# Side-chain replacements in a minibinder against a Kineococcus anti-anti-sigma factor

The starting design is a 63-residue minibinder with two helices, and it has no reliably predicted position on its target, an anti-anti-sigma factor from Kineococcus.

Target sequence: MTTTTMSTEIPGPALRVRVLSTPSRRTVLLDGEFEAGSADLVRTTVGHLLHPGREVVLDLGHVTFCDVPACNALFACAHDARDVGARLELVHVGDFHRRVFALVGLDAVLPVDGHRRGVCAAGSLEAAG

Starting binder: MSELEREFDYVARFFGSMFEEARELYREYLEKGDPEAERRFERSLRNMREYAEFFIENFLRRR

Co-folded model of the target and the binder:
């Protein structure tokens, strides 16, 4: 009989990714820490949903951490959407992440909370992407 | 954990990821030696400075 209620050293949750569908859009809900270990999962999930004329919404309302690999994954998603002719936007980003995304230039390549800057993307840590 | 401590932790971890990217770019520069690899590495160093100024101005200076 397993008597351990739980080890106190259980690793915290990785990023949980859920997809909600309506007739007109796909919403990808991210919950937790969006970082290098989840970057490929997010890009692959979004990529499977990209379709000409389809709206894909990436909801960051429950994202508590977003680092350089995560930003690079979002740039990749934006490029993938552009290549296919799909629409992709970020919603529920919040003030802190909006400022981070503005600094890295992400808001120049896709809408953030309904707004997209009209200038070319500023460089990422990798260079403009 | 206080809000300030959460912000410091976020900044430290974000910088950690920037530093790791710069190390990877440096390795690429050593392997290839071409002007593009050099430029990417140099850009990563300037980005660390720029982001430090951003975080200081926007998250650590409160009134």
């Amino acid at each position: 009989m397993t008597t351990t209620t739980m080890s106190t050293e259980i690793p915290g949750p990785a990023l949980r990714v859920r997809v909600l569908s309506t007739p007109s859009r796909r919403t990808v809900l991210l919950d937790g820490e969006f970082e290098a270990g989840s970057a490929d999962l997010v890009r692959t999930t979004v990529g499977h949903l990209l379709h000409p004329g389809r709206e894909v919404v990436l909801d960051l309302g429950h994202v508590t951490f977003c680092d350089v690999p995560a930003c690079n994954a979002l740039f990749a998603c934006a490029h993938d959407a552009r290549d296919v002719g799909a629409r992709l936007e970020l919603v529920h980003v919040g003030d802190f992440h909006r400022r981070v995304f503005a600094l890295v230039g992400l808001d120049a390549v896709l809408p953030v909370d309904g707004h997209r800057r009209g200038v070319c993307a500023a460089g990422s840590l990798e260079a403009a992407g | 954990m206080s809000e300030l401590e959460r912000e410091f932790d976020y900044v430290a971890r974000f910088f950690g990821s920037m530093f790791e990217e710069a190390r990877e770019l440096y390795r690429e520069y050593l392997e290839k030696g071409d002007p593009e690899a050099e430029r990417r590495f140099e850009r990563s160093l300037r980005n660390m400075r720029e982001y430090a100024e951003f975080f200081i101005e926007n998250f650590l200076r409160r009134r």

All structures and binding changes here are computed rather than measured, reflecting how a structure prediction model rates each variant's interface. Each variant is made from and compared with the baseline, the best design up to that point.

## Y10F, F14Y, L25A

The variant with Y10F, F14Y and L25A ranks lower than the starting design. In the binder's first helix, it removes a hydroxyl at position 10, adds one at 14 and shortens Leu25. Neither design docks reliably, so contacts cannot explain the drop.

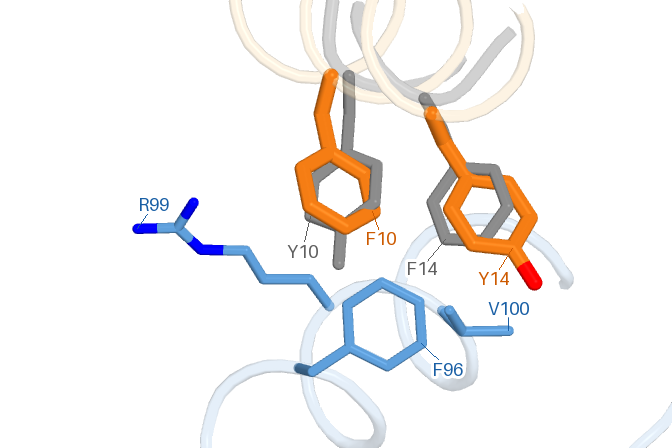
Y10F and F14Y, with the old binder overlaid on the new pose: old side chains gray, new ones orange, and target Phe96, Arg99 and Val100 blue. Dashes in these pictures mark polar contacts in a single prediction; the description keeps to bonds found in a majority of the models.

## Y10F, S17I, F55K

Combining Y10F, S17I and F55K is predicted to weaken binding. Two hydroxyl-bearing side chains become nonpolar, while a ring in the second helix gives way to a charge. The binder's placement stays uncertain.

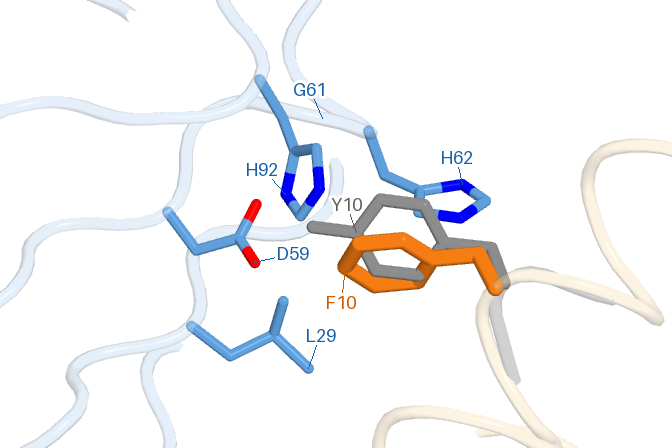
Y10F with target Leu29, Asp59, His62 and His92, the old binder overlaid on the new pose.

## E21F

E21F alone ranks about level with the baseline and is not kept. Exchanging this first-helix carboxylate for an aromatic ring does not define a binding site.

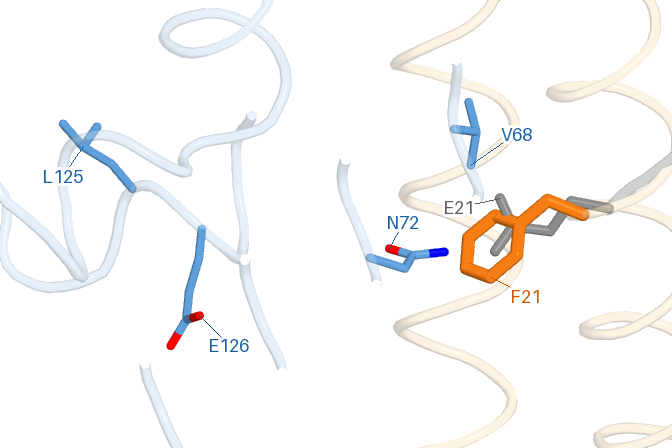
E21F with target Val68, Asn72, Leu125 and Glu126.

## M18F, E21D, Y51L

Together, M18F, E21D and Y51L leave the ranking essentially unchanged. A ring replaces flexible methionine, an acid shortens and a tyrosine becomes aliphatic, all without settling the binder's position.

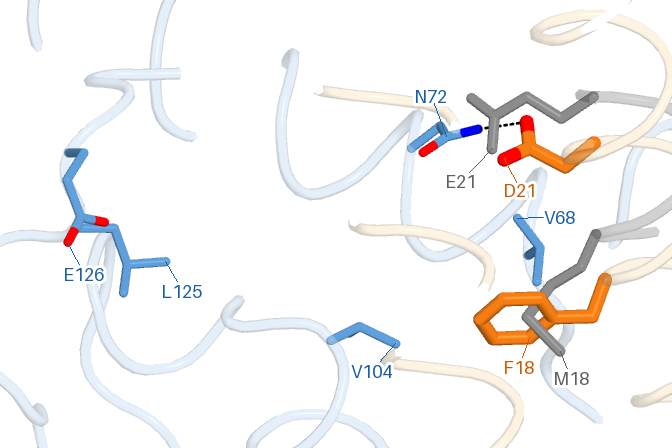
E21D and M18F with target Val68, Asn72 and Val104.

## S17D, S44R, Y51E

The S17D, S44R and Y51E variant underperforms in silico. All three replacements put charges where neutral side chains were, but there are no dependable contacts to show which is costly.

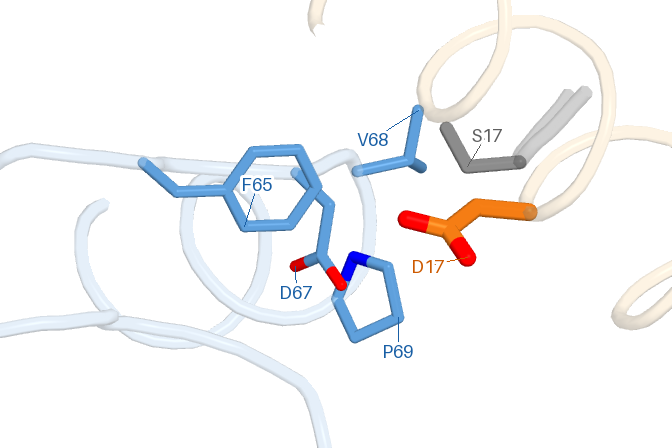
S17D with target Phe65, Asp67, Val68 and Pro69.

## Y10A

Y10A is expected to reduce affinity. As a lone replacement, it suggests that the phenol side chain of binder Tyr10 contributes something even while the docking is unresolved.

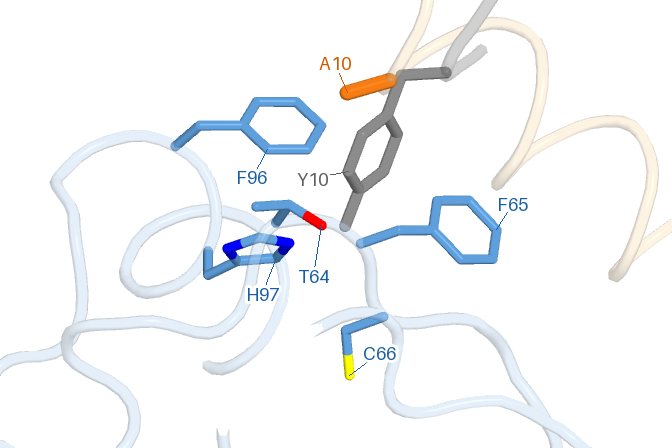
Y10A with target Phe65, Cys66, Phe96 and His97.

## F14K, M18L, R43Y

With F14K, M18L and R43Y, the design ranks lower. The first helix trades a ring for a positive charge and the second does the reverse, while position 18 stays nonpolar. The complex is too uncertain to reveal a cause.

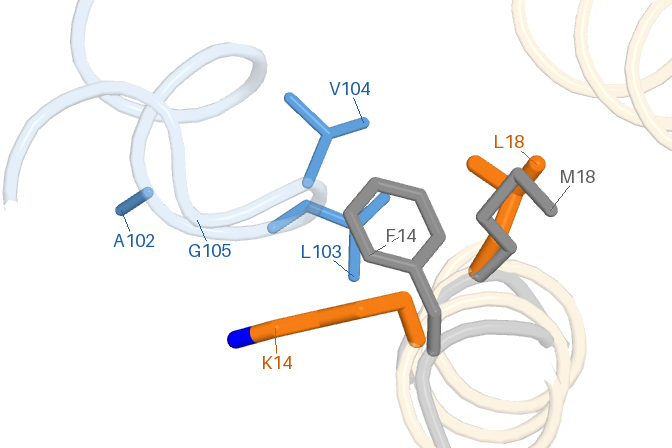
F14K and M18L with target Ala102, Leu103 and Val104, the old binder overlaid on the new pose.

## R13Y, F14R, E21H

The variant carrying R13Y, F14R and E21H is predicted to bind more weakly. An arginine and an aromatic residue effectively swap places, and position 21 loses its negative charge. Again, no trustworthy interface emerges.

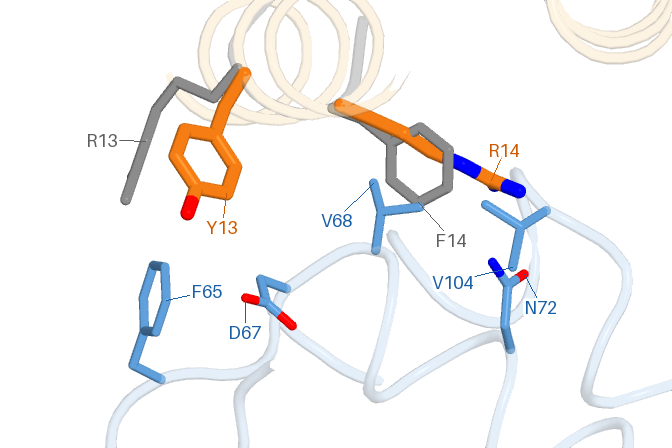
F14R and R13Y with target Phe65, Asp67 and Val68, the old binder overlaid on the new pose.

## R13A

R13A by itself underperforms in silico. This points to a use for the long, positively charged side chain of binder Arg13, although no partner can be assigned here.

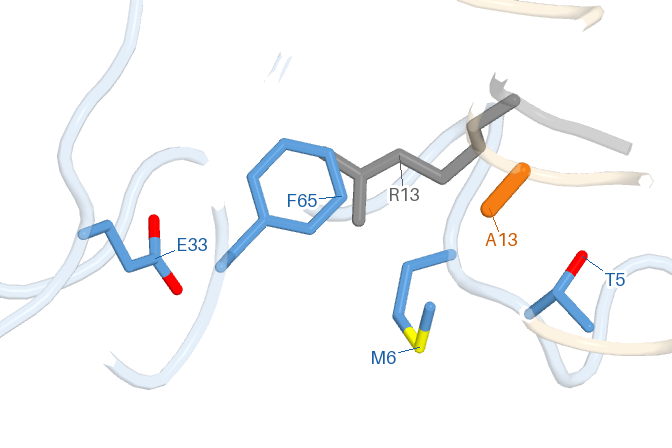
R13A with target Thr5, Met6, Glu33 and Phe65.

## R13I, L25V, N47D

The combination of R13I, L25V and N47D ranks lower, so the starting design remains the baseline. Losing the arginine may matter again, but the accompanying replacements and unresolved docking leave that open.

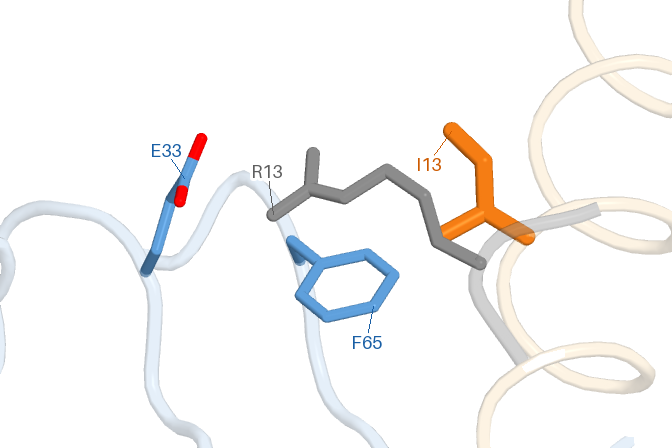
R13I with target Glu33 and Phe65.

## F14L, M18A, N47W

With F14L, M18A and N47W, the binder is predicted to bind more tightly, and all three replacements are carried forward. It now takes a well-defined position. On its second helix, Trp47 lies against target Val68, Cys71, Asn72, Phe75 and Val104. On its first, Leu14 meets target Phe65 and Asp67, while Ala18 just grazes target Val68.

The broad indole plausibly covers this mostly nonpolar patch better than asparagine can, and smaller residues at 14 and 18 may let the helix approach. This variant does not separate those contributions.

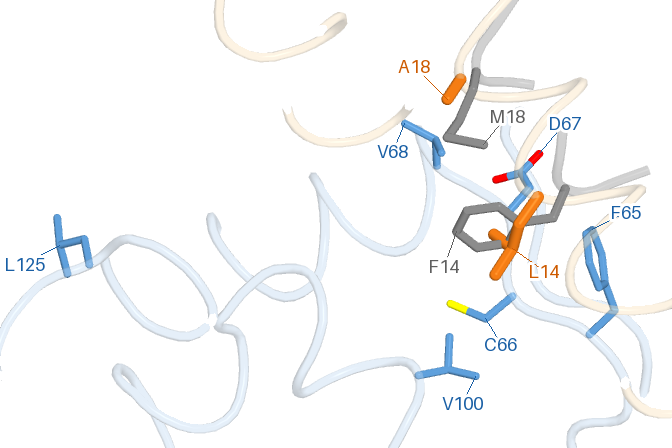
F14L and M18A with target Phe65, Cys66, Asp67 and Val68.

## R13M, E21H, E50R

R13M, E21H and E50R together rank far below the new baseline, and the defined docking is lost. In the baseline, binder Arg13 forms salt bridges with target Glu33 and Glu35 and rests against Phe65. Binder Glu21 touches target Val68 and hydrogen-bonds to Asn72, while binder Glu50 lies against target Leu103.

Methionine offers no charge to pair with the target's glutamates. That is a likely cost, though the other replacements may share the blame.

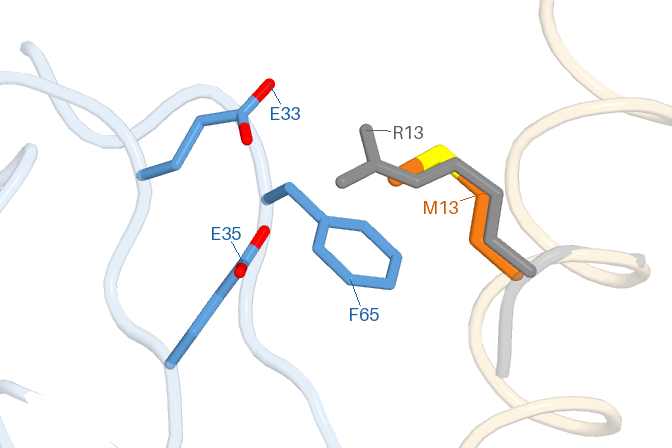
R13M with target Glu33, Glu35 and Phe65, the variant overlaid on the earlier design's pose.

## G16A, E50N, Y51I

The G16A, E50N and Y51I variant outperforms the baseline in silico by a wide margin and takes its place. Where binder Glu50 simply leaned on target Leu103, Asn50 hydrogen-bonds to that residue's backbone. Binder Tyr51 lay against target Leu103 and Val104, whereas the smaller Ile51 only brushes Leu103. Binder Ala16, like the glycine before it, has no consistent target contact.

Farther along the second helix, Phe54 gains contact with target Phe96 and Arg99, and binder Asn58 gains a hydrogen bond to that arginine. Binder Leu14 loses touch with target Phe65. Removing the bulky tyrosine may let the second helix settle along the target, and alanine may stabilize the first helix, but no single replacement can take the credit.

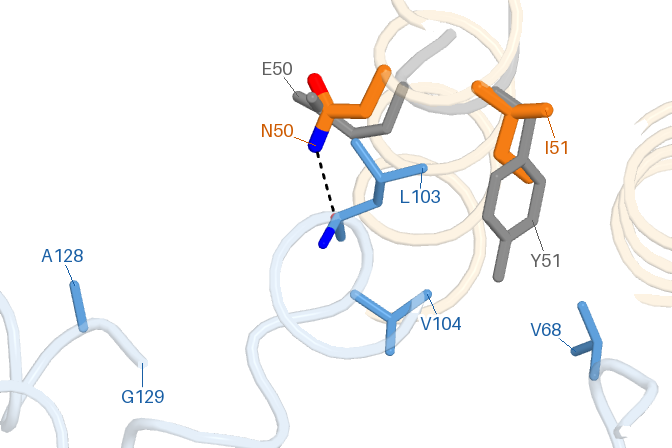
Y51I and E50N with target Val68, Leu103 and Val104.

## E7D, S17V, E21Y

Introducing E7D, S17V and E21Y is expected to reduce affinity sharply, and the binder no longer docks reliably. In the baseline, binder Glu7 reaches target Phe96, and binder Glu21 meets target Val68 and Asn72. Binder Ser17 sits against target Asp67 and Val68, hydrogen-bonding to the latter's backbone.

Valine lacks serine's hydroxyl and adds branched bulk close to the target's main chain, which could disrupt the fit. The shorter aspartate or larger tyrosine could also contribute.

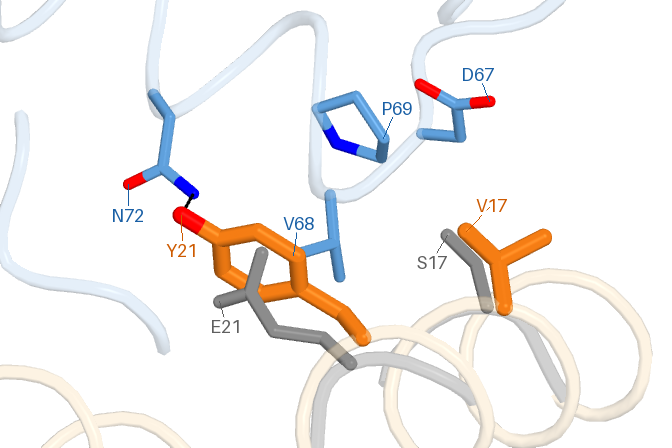
S17V and E21Y with target Asp67, Val68, Pro69 and Asn72.

## W47N

W47N, which restores the starting residue, ranks far lower. Binder Trp47 covers target Val68, Asn72, Phe75 and Val104, while Asn47 makes only glancing contact with the two valines. Target Val68 also gains contact with binder Leu14 and loses its packing with binder Ser17.

This reversal isolates the tryptophan's importance in the baseline, probably as an anchor burying nonpolar surface that a small amide leaves uncovered.

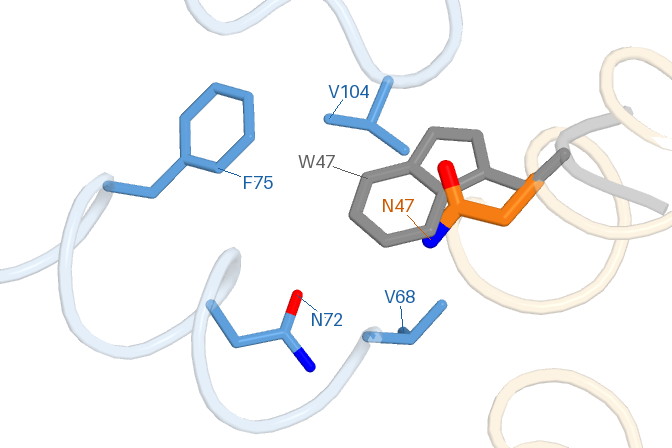
W47N with target Val68, Asn72, Phe75 and Val104.

## E21F on the current baseline

E21F now ranks higher and is carried forward. Binder Glu21 touched target Val68 and hydrogen-bonded to Asn72. Phe21 gives up that bond but lies against both residues and reaches target Pro69. Binder Leu14 and Ala18 also close in on target Val68, while binder Ser17 stops packing against it but keeps its backbone hydrogen bond.

A phenyl ring suits the nonpolar surfaces of valine and proline. The same replacement made little difference in the starting design, which suggests that it helps only once other residues hold the helix in place.

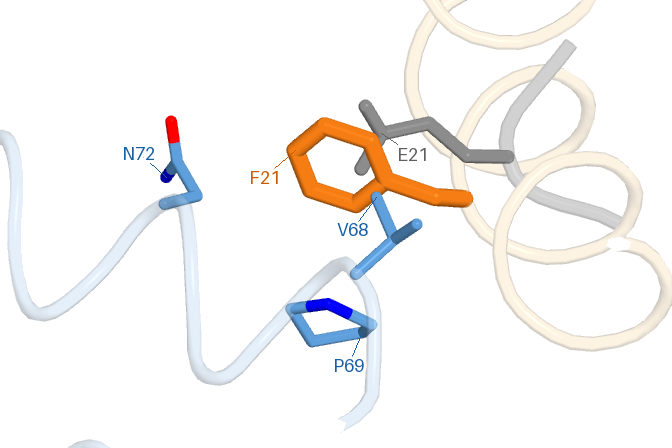
E21F with target Val68, Pro69 and Asn72.

## R13E

The R13E variant is predicted to bind more weakly and is not kept. Binder Glu13 still touches target Phe65, but the salt bridges to target Glu33 and Glu35 disappear, and an acid now sits near other acids. Charge pairing is the likely difference, consistent with the lower rank of every variant that replaces Arg13.

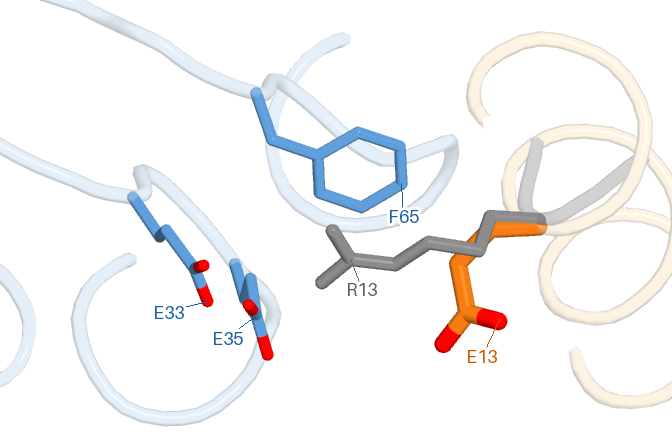
R13E with target Glu33, Glu35 and Phe65.

## The resulting design: F14L, G16A, M18A, E21F, N47W, E50N, Y51I

The best design carries these seven replacements, ranks far above the start and has a confidently predicted interface.

Final binder: MSELEREFDYVARLFASAFEFARELYREYLEKGDPEAERRFERSLRWMRNIAEFFIENFLRRR

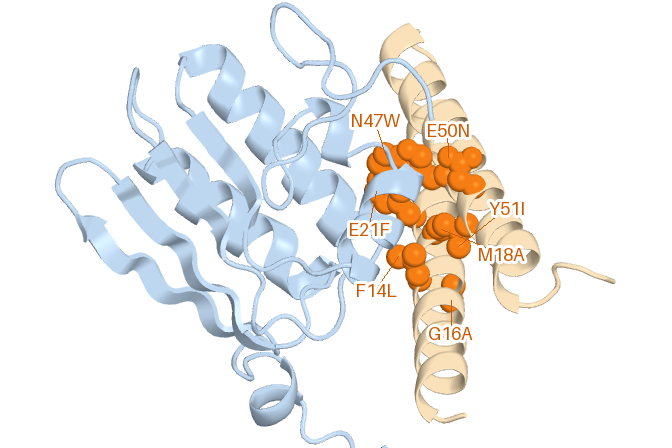
The whole final complex, with the target pale blue, the binder pale orange and side chains that differ from the start as orange spheres.

## What this target wants from a binder

The predictions favor aromatic cover for the surface around target Val68. Tryptophan at binder position 47 extends to target Phe75 and Val104, and once the binder is seated, phenylalanine at 21 adds target Pro69. Arginine at binder position 13 complements target Glu33 and Glu35. Single replacements also support tyrosine at binder position 10, which in the final model nestles among target Phe65, Phe96, His97 and Val100 and hydrogen-bonds to His97 and the Cys66 backbone.

With less direct evidence, the models favor small polar side chains facing the target's backbone: binder Ser17 at target Val68, and binder Asn50 at target Leu103. Binder Phe54 and Asn58 extend the interface to target Arg99. The smaller aliphatic residues Leu14, Ala18 and Ile51 suit the binder, though they are tested only in combinations.

The predictions argue against removing or reversing the charge at binder position 13 and against shrinking the aromatics at 10 or 47. More tentatively, they disfavor branched or acidic side chains at 17.